# A minibinder against a DUF1934 protein from Pseudobutyrivibrio

The target was a DUF1934 domain-containing protein from *Pseudobutyrivibrio*. Its binding site lay mostly across β-strands, where hydrophobic side chains sat among small polar and charged ones.

Target sequence: MAGTSCKISLCSRQRMGGDQEISEESYLGSFIERGDKKYLSYKRTTEDGVVDCLISFNRREFTLTQKGSLSSKIELRPGEKTVNKYSTSVGNLSIEIFTRRYELIEQKDDIRIGIEYDIITGVDSIQTTMDIKVKIKGEA

Starting sequence of the 83-residue helical minibinder: SIKKAKELVQLQREFVNGGDSPQTIALVMLDQLNSPQEFREFIAAAEADPFTPEQLKIVEETLALMRKYVRENPIRFNKNKRN

Predicted starting complex, target first:
């Protein structure tokens, strides 16, 4: 079955020490089910160009792949530390991320993904909460 | 390995038959590849596969996008540290 149109809302909160930053983004994309995985395919338009994006997820893991003016692949698995690579304007960056919680709630036309993870910076960490809401616009 | 490359061509066929876009398929295939050697083996296996004429249009666009993505941003080896 070809992908079904969807709206993807992504809210991210980052905290280090007493400081907190919140970002909210929304995209139109396609929702696809194949085998034991589900996919969200969308585009980001940035000041530096278009980034083609794919979120791949199931009950056990979440992956974000970005290609274009930004290139990255971020793998998150609950209870595990992963090495995530990130391409920046000043070179390549490898970061360690520990995923504390991964929650997936699936309803007929709605998907919610909640992820809590820490970016490990030695003594301190950057605590991140990411909430993704997907509204699927397909036919019954 | 050559076995993995052939398995990935079958995965590609599933997405092509599903009517997915070349962009989506290209990203799914790249997500499965962990080295330049795996990329080359996949490309060779995909080019050797007897896709139908209808499938070939999508496959060719997909492979072209994958080559473009790799040319612009060479495949990173995303190996996690041992536990």
């Amino acid at each position: 079955m070809a992908g079904t149109s969807c709206k993807i809302s992504l809210c991210s909160r980052q905290r280090m020490g007493g400081d907190q930053e919140i970002s909210e983004e929304s995209y139109l994309g396609s929702f696809i089910e194949r085998g034991d995985k589900k996919y969200l395919s969308y585009k980001r338009t940035t000041e530096d160009g278009v980034v083609d994006c794919l979120i791949s997820f199931n009950r056990r893991e979440f992956t974000l792949t970005q290609k274009g003016s930004l290139s990255s692949k971020i793998e998150l698995r609950p209870g595990e530390k992963t090495v995530n690579k990130y391409s920046t304007s000043v070179g390549n960056l490898s970061i360690e991320i520990f995923t504390r919680r991964y929650e997936l709630i699936e309803q007929k036309d709605d998907i919610r993904i909640g992820i809590e993870y820490d970016i490990i910076t030695g003594v301190d960490s950057i605590q991140t909460t990411m909430d993704i809401k997907v509204k699927i616009k397909g036919e019954a | 390995s050559i076995k993995k490359a052939k398995e990935l061509v079958q995965l590609q066929r599933e997405f092509v038959n599903g009517g997915d876009s070349p962009q989506t398929i290209a990203l799914v295939m790249l997500d499965q590849l962990n080295s330049p050697q795996e990329f080359r083996e996949f490309i060779a296996a995909a080019e050797a596969d007897p896709f139908t004429p209808e499938q070939l249009k999508i496959v060719e666009e997909t492979l072209a996008l994958m080559r473009k993505y790799v040319r612009e941003n060479p495949i990173r080896f995303n190996k996690n540290k041992r536990n």

All structures and binding outcomes described here were computed, and none was measured.

In the starting model, the binder's helix 2 lay across target residues Y39, S41, D52 and L54. Helix 1 met the target's I32 and R34, while helix 4 and the loop after it reached toward the target's K67 and K85. Each step made one or more replacements in the template, meaning the best binder so far, and was judged against it.

## Helix 2 and the C-terminal loop

In step 1, the T24→W variant showed poorer predicted binding. The binder's T24, on helix 2, had rested against the target's S41 and formed a hydrogen bond with it. With tryptophan there, the binder could not be placed reliably on the target. The indole was probably too bulky for a spot where helix and strand came close, and it lacked threonine's hydroxyl. The template kept T24.

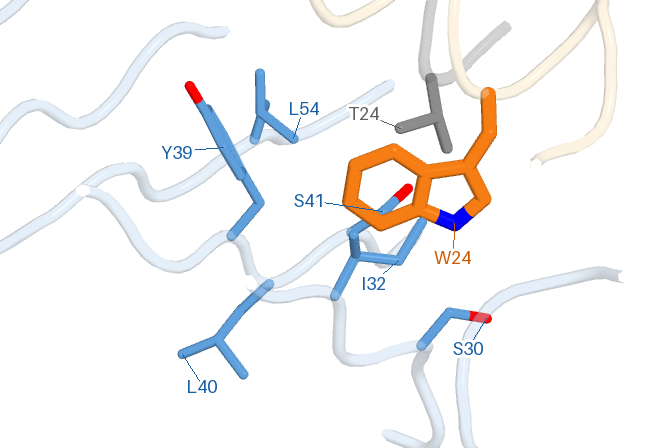
T24→W, with the old side chain in gray, the new one in orange, and target residues including Y39, S41 and L54 in blue. Dashes in these pictures mark polar contacts in a single prediction; a bond that most other predictions lack is treated as absent in the text.

Upon N78→D in step 2, the complex was predicted to form about as readily as before. The asparagine, in the binder's C-terminal loop, had only grazed the target's K85. An aspartate might have paired with that lysine, but it found no lasting partner. The binder shifted, and its Y69 gained packing against the target's D52, without net benefit. The replacement was not retained.

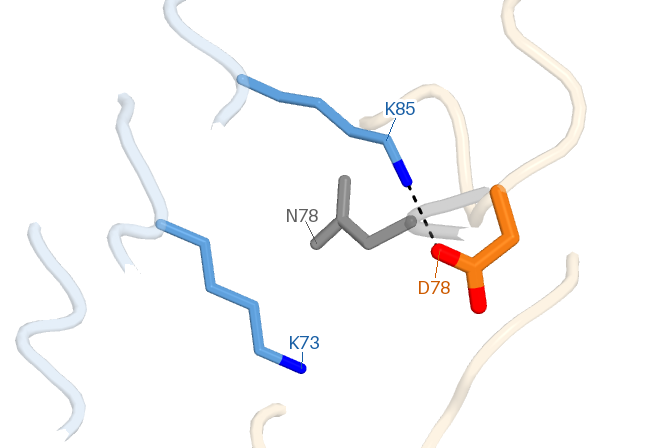
N78→D, shown with target residues K73 and K85.

In step 3, the outcome of L27→R was a predicted loss of binding. The leucine on helix 2 had lain against the target's D52, C53, L54 and K67, whereas the variant had no dependable binding mode. Although arginine could in principle pair with the target's D52, it probably spoiled the nonpolar fit and brought a positive charge near K67. The leucine stayed.

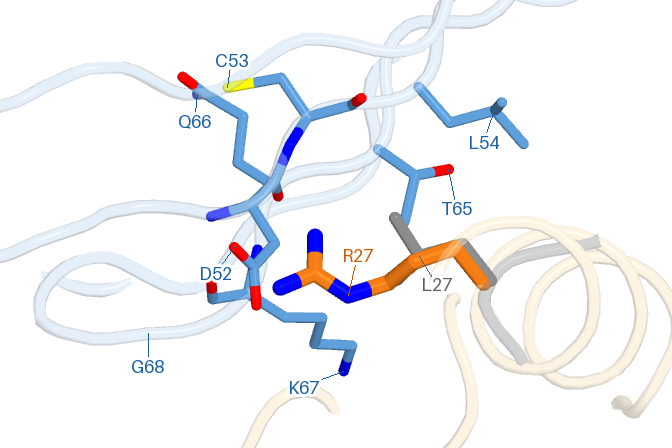
L27→R, overlaid on the earlier design's pose, with target residues including D52, C53, L54 and K67.

## Helix 1 and the wider binding face

In step 4, the L11→F variant showed better predicted binding. The leucine on helix 1 had made no consistent contact, but the longer phenylalanine just reached the target's R34 and Y39. The binder's E14 also gained a backbone hydrogen bond to the target's R34. Because the ring's own contacts were so light, some of the benefit may have come from the way helix 1 settled. This variant became the template.

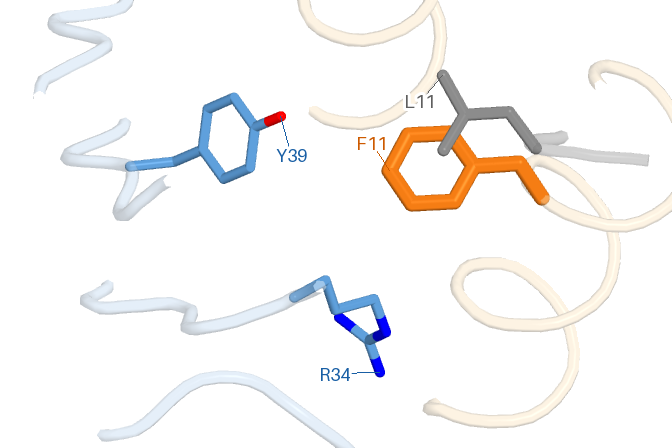
L11→F, shown with target residues R34 and Y39.

Upon F15→Y/D31→T/N73→Y/K81→Q in step 5, the complex was predicted to form far less readily. In the template, the binder's F15 and N73 had leaned on the target's R34 and S71, respectively, and the backbone of its K81 had hydrogen-bonded to the target's R77. Its D31 had formed a salt bridge with the target's K37 and a hydrogen bond with S56. The variant gave no trustworthy arrangement. Removal of the D31 carboxylate was a plausible cause, though it could not be separated from the other replacements, and the set was dropped.

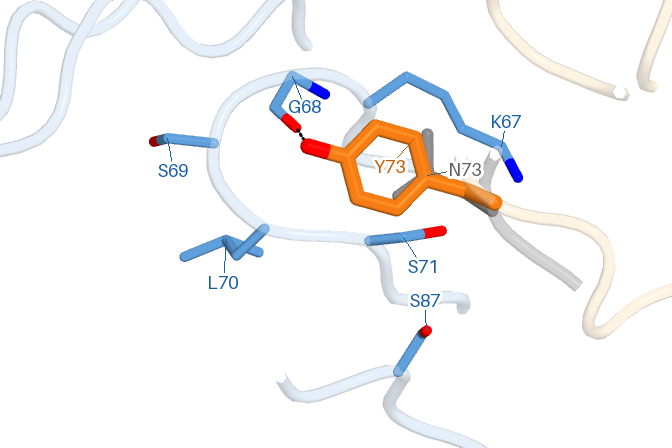
N73→Y, shown with target residues including K67, S71 and S87.

In step 6, the outcome of F15→L was a large predicted gain in binding. The phenylalanine on helix 1 had rested on the target's R34. Leucine instead met the target's I32, and the binder adopted a different pose. Branched aliphatic side chains fit well together, and removing the ring may have allowed the whole binding face to seat more favorably. The new template carried both F11 and L15.

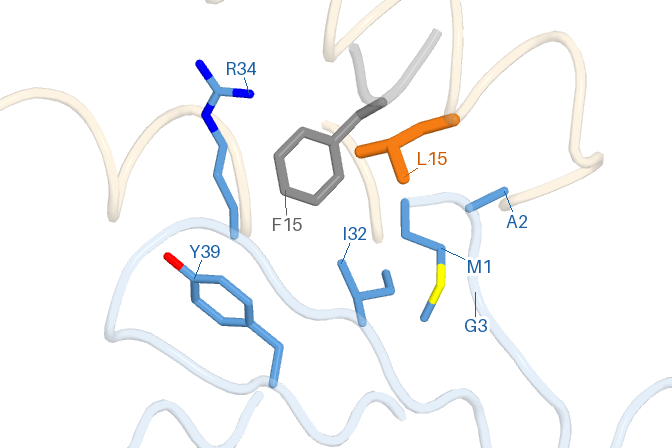
F15→L, shown with target residues including A2, I32, R34 and Y39.

## The polar contacts around helix 2

In step 7, the D20→N/L27→M/D31→K/Y69→Q variant showed far poorer predicted binding. The template's D20 had hydrogen-bonded to the target's S30 and G3 backbone, its L27 had covered the target's D52 and L54, and its Y69 had lain against the target's K67. Its D31 had paired with the target's K37 and hydrogen-bonded to Y39 and S56. No reliable complex emerged for the variant. A lysine facing the target's K37 would turn attraction into repulsion, making it a likely but unproven contributor. The template was unchanged.

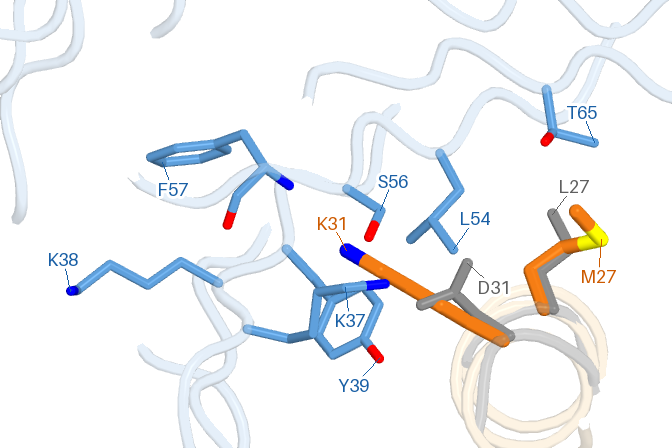
L27→M and D31→K, overlaid on the earlier design's pose, with target residues including K37, Y39, L54 and S56.

Upon D20→Q in step 8, the complex was expected to form about as readily as the template's. From the loop before helix 2, glutamine preserved the hydrogen bond to the target's S30, gave up the one to the G3 backbone and added packing against I32. These effects apparently balanced, and the template stayed as it was.

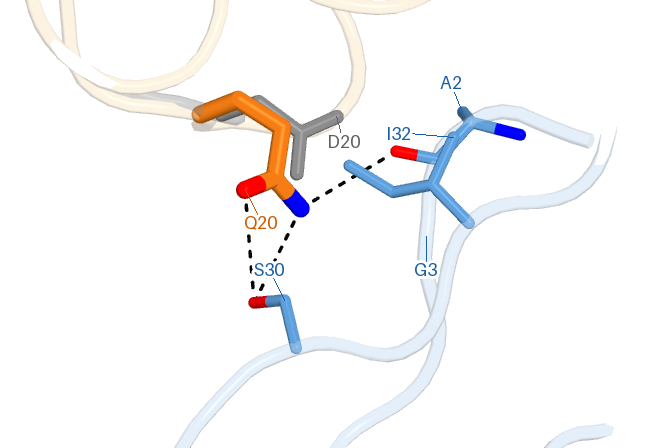
D20→Q, shown with target residues A2, G3, S30 and I32.

In step 9, the outcome of D20→Q/Q32→E/N73→D/R76→I was a predicted gain in binding. The binder's Q20 again met the target's S30 and I32, and now hydrogen-bonded to the A2 backbone. On helix 2, E32 kept glutamine's hydrogen bond to the target's Y39 and added salt bridges to R34 and K37.

In the binder's C-terminal loop, D73 turned a glancing contact with the target's K67 into a salt bridge, while the binder's E72 lost its own bridge to that lysine. R76→I removed a positive charge from beside the target's K73, and the binder's N80 gained hydrogen bonds to the target's E75. Since D20→Q alone had been neutral, better charge matching was a reasonable explanation, though no single replacement could be credited. All four entered the template.

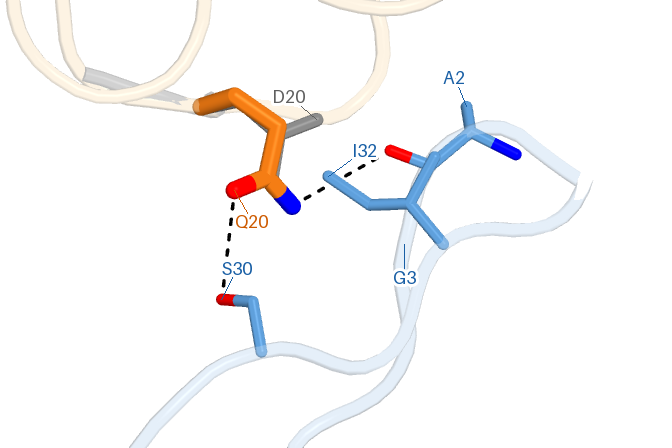
D20→Q within the combined variant, shown with target residues A2, G3, S30 and I32.

## The target's N-terminus and the lysine-rich flank

In step 10, the F11→V/L15→M/G18→I/D73→M variant showed poorer predicted binding. On helix 1, F11 and L15 had both touched the target's I32. Their replacements left it for the target's M1, although V11 still met R34, and the new I18 lay against the target's A2. The binder's M73 exchanged the salt bridge to the target's K67 for packing against S72, K85 and Y86. The binder's Q20 also lost its hold on the target's I32, so uncovering that hydrophobic residue may have outweighed the new contacts. The set was not kept.

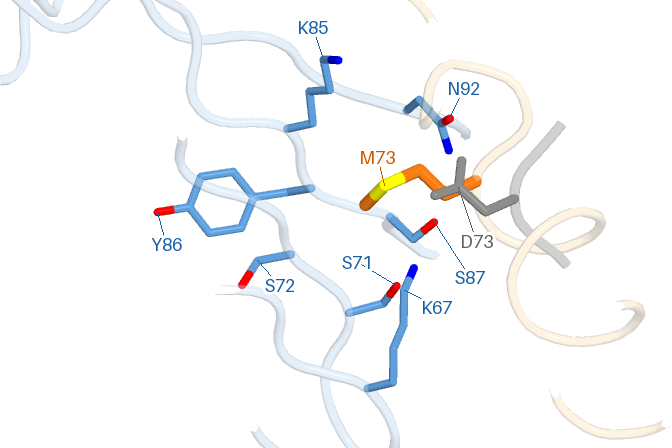
D73→M, shown with target residues including K67, S72, K85 and Y86.

Upon Q10→E/G18→A/F39→Y/I75→D in step 11, the complex was predicted to form about as readily as before. Binder positions 10 and 39 made no lasting contact in either form, and A18 sat more firmly against the target's A2 than glycine had. D75 formed a salt bridge with the target's K85, where isoleucine had simply packed. The binder's E7 also paired with the target's R34, but the bridges from its E32 and D73 to the target's K37 and K67 were lost. Gains and losses seemed to cancel, and the template stood.

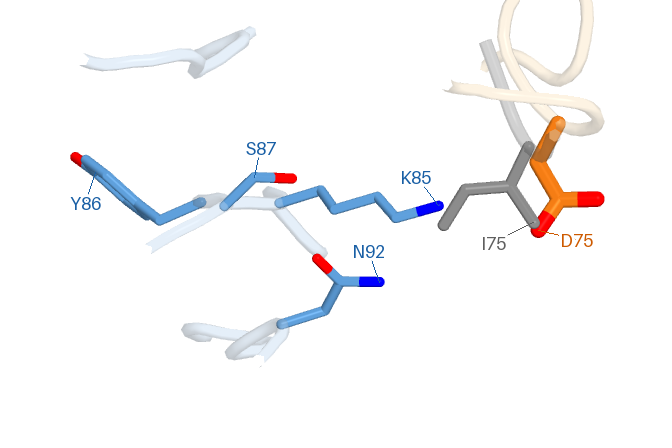
I75→D, shown with target residues K85, Y86, S87 and N92.

In step 12, the outcome of E14→F was a large predicted loss of binding. The glutamate on helix 1 had only brushed the target's A2. Phenylalanine lay against the target's G3, S30, F31, I32 and S41, with the binder in a different pose. The ring thus occupied surface that the template's L15, Q20 and T24 had used, and probably gained its contacts at the expense of a better overall arrangement. E14 was retained.

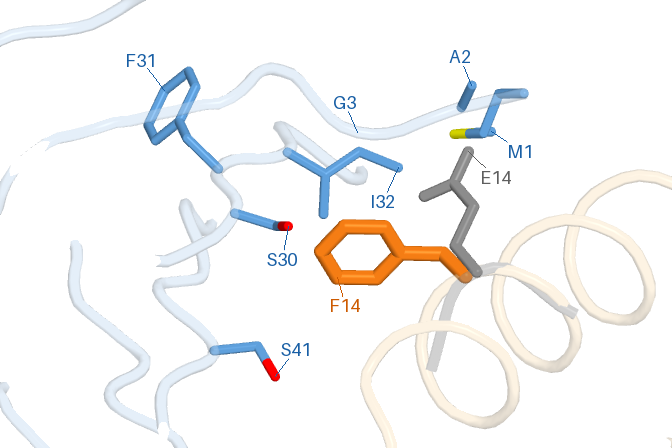
E14→F, with the old binder overlaid on the new pose, among target residues including S30, F31, I32 and S41.

In step 13, the G18→Y variant showed essentially unchanged predicted binding. Glycine had scarcely reached the target's A2, whereas tyrosine covered both A2 and G3. Elsewhere, the binder's E32 lost its salt bridge to the target's K37. This edge of the site appeared to have room for a large side chain but to offer little net reward, and the template kept glycine.

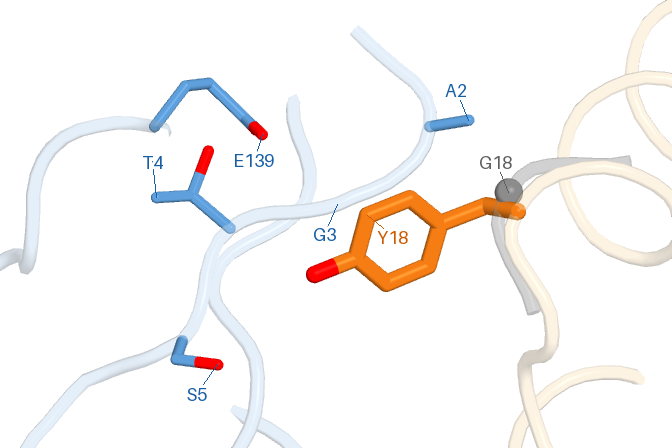
G18→Y, shown with target residues including A2, G3 and T4.

## The charged rim

Upon K81→Q in step 14, the complex was predicted to form about as readily as the template's. The lysine in the binder's C-terminal loop had hydrogen-bonded through its backbone to the target's R77, which glutamine only skimmed. Neither that bond nor the lysine's charge seemed to matter much, and the replacement was not adopted.

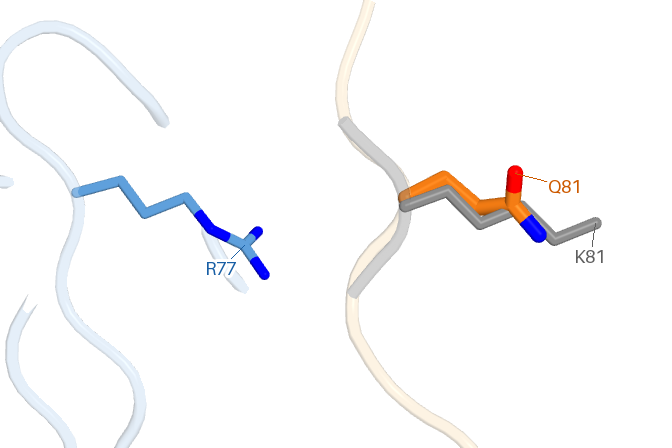
K81→Q, shown with target residue R77.

In step 15, the outcome of Q23→E was no real change in predicted binding. On helix 2, glutamate kept glutamine's packing against the target's D52 and added a salt bridge to K43. That attraction may have been offset by the nearby negative charge of D52, or by the cost of stripping water from a carboxylate. Q23 remained in the template.

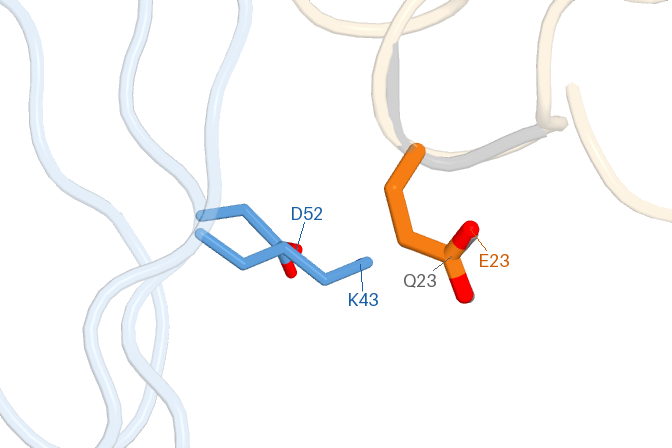
Q23→E, shown with target residues K43 and D52.

In step 16, the Q20→A/E32→Q/S35→T/Y69→R variant showed far poorer predicted binding. Alanine lost the contacts that Q20 had made with the target's A2, S30 and I32. The binder's Q32 kept the hydrogen bond to the target's Y39 but lacked the salt bridges to R34 and K37. Binder position 35 stayed out of contact, while R69 lay against the target's K67 as tyrosine had, now with a like charge. Several of these changes could have contributed, and none was carried forward.

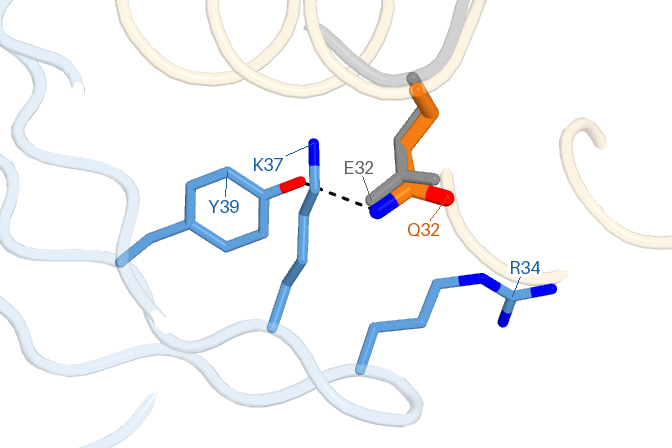
E32→Q, shown with target residues R34, K37 and Y39.

## The interface as a whole

The best design was the template from step 9, which was predicted to bind far better than the start and had a confidently modelled interface. It carried L11→F/F15→L/D20→Q/Q32→E/N73→D/R76→I.

Its sequence was: SIKKAKELVQFQRELVNGGQSPQTIALVMLDELNSPQEFREFIAAAEADPFTPEQLKIVEETLALMRKYVREDPIIFNKNKRN

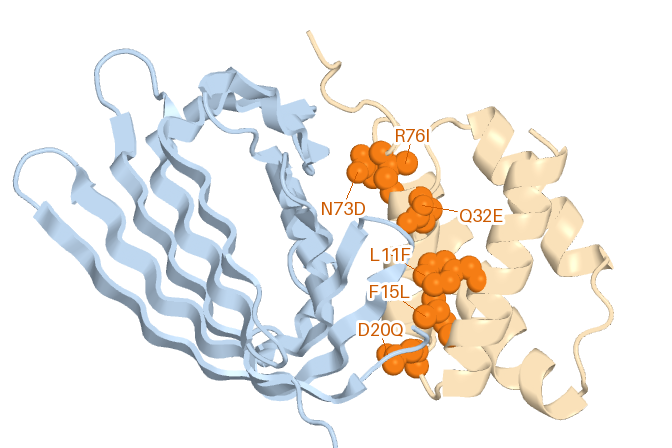
The whole final complex, with the target in pale blue, the binder in pale orange and the side chains that differ from the start as orange spheres.

The predictions favored a closely fitting helix 2, with a small hydroxyl-bearing T24 against the target's S41 and aliphatic L27 and V28 over the target's L54. On helix 1, they favored phenylalanine at position 11 and leucine at 15, both meeting the target's I32. Binder position 20 accepted either aspartate or glutamine as a hydrogen-bond partner for the target's S30.

Around this center, the favored design answered the target's R34, K37 and K67 with acidic residues at binder positions 31, 32 and 73, and had uncharged residues at 69 and 76. These preferences were less certain because they came from combined replacements.

The predictions argued against a bulky ring at binder position 14 or 24, against arginine at 27 and, more tentatively, against positive charges facing the target's lysines. Extra packing at position 18 and new salt bridges from 23 or 75 brought no clear predicted benefit, so preserving the central fit counted for more than adding contacts at the rim.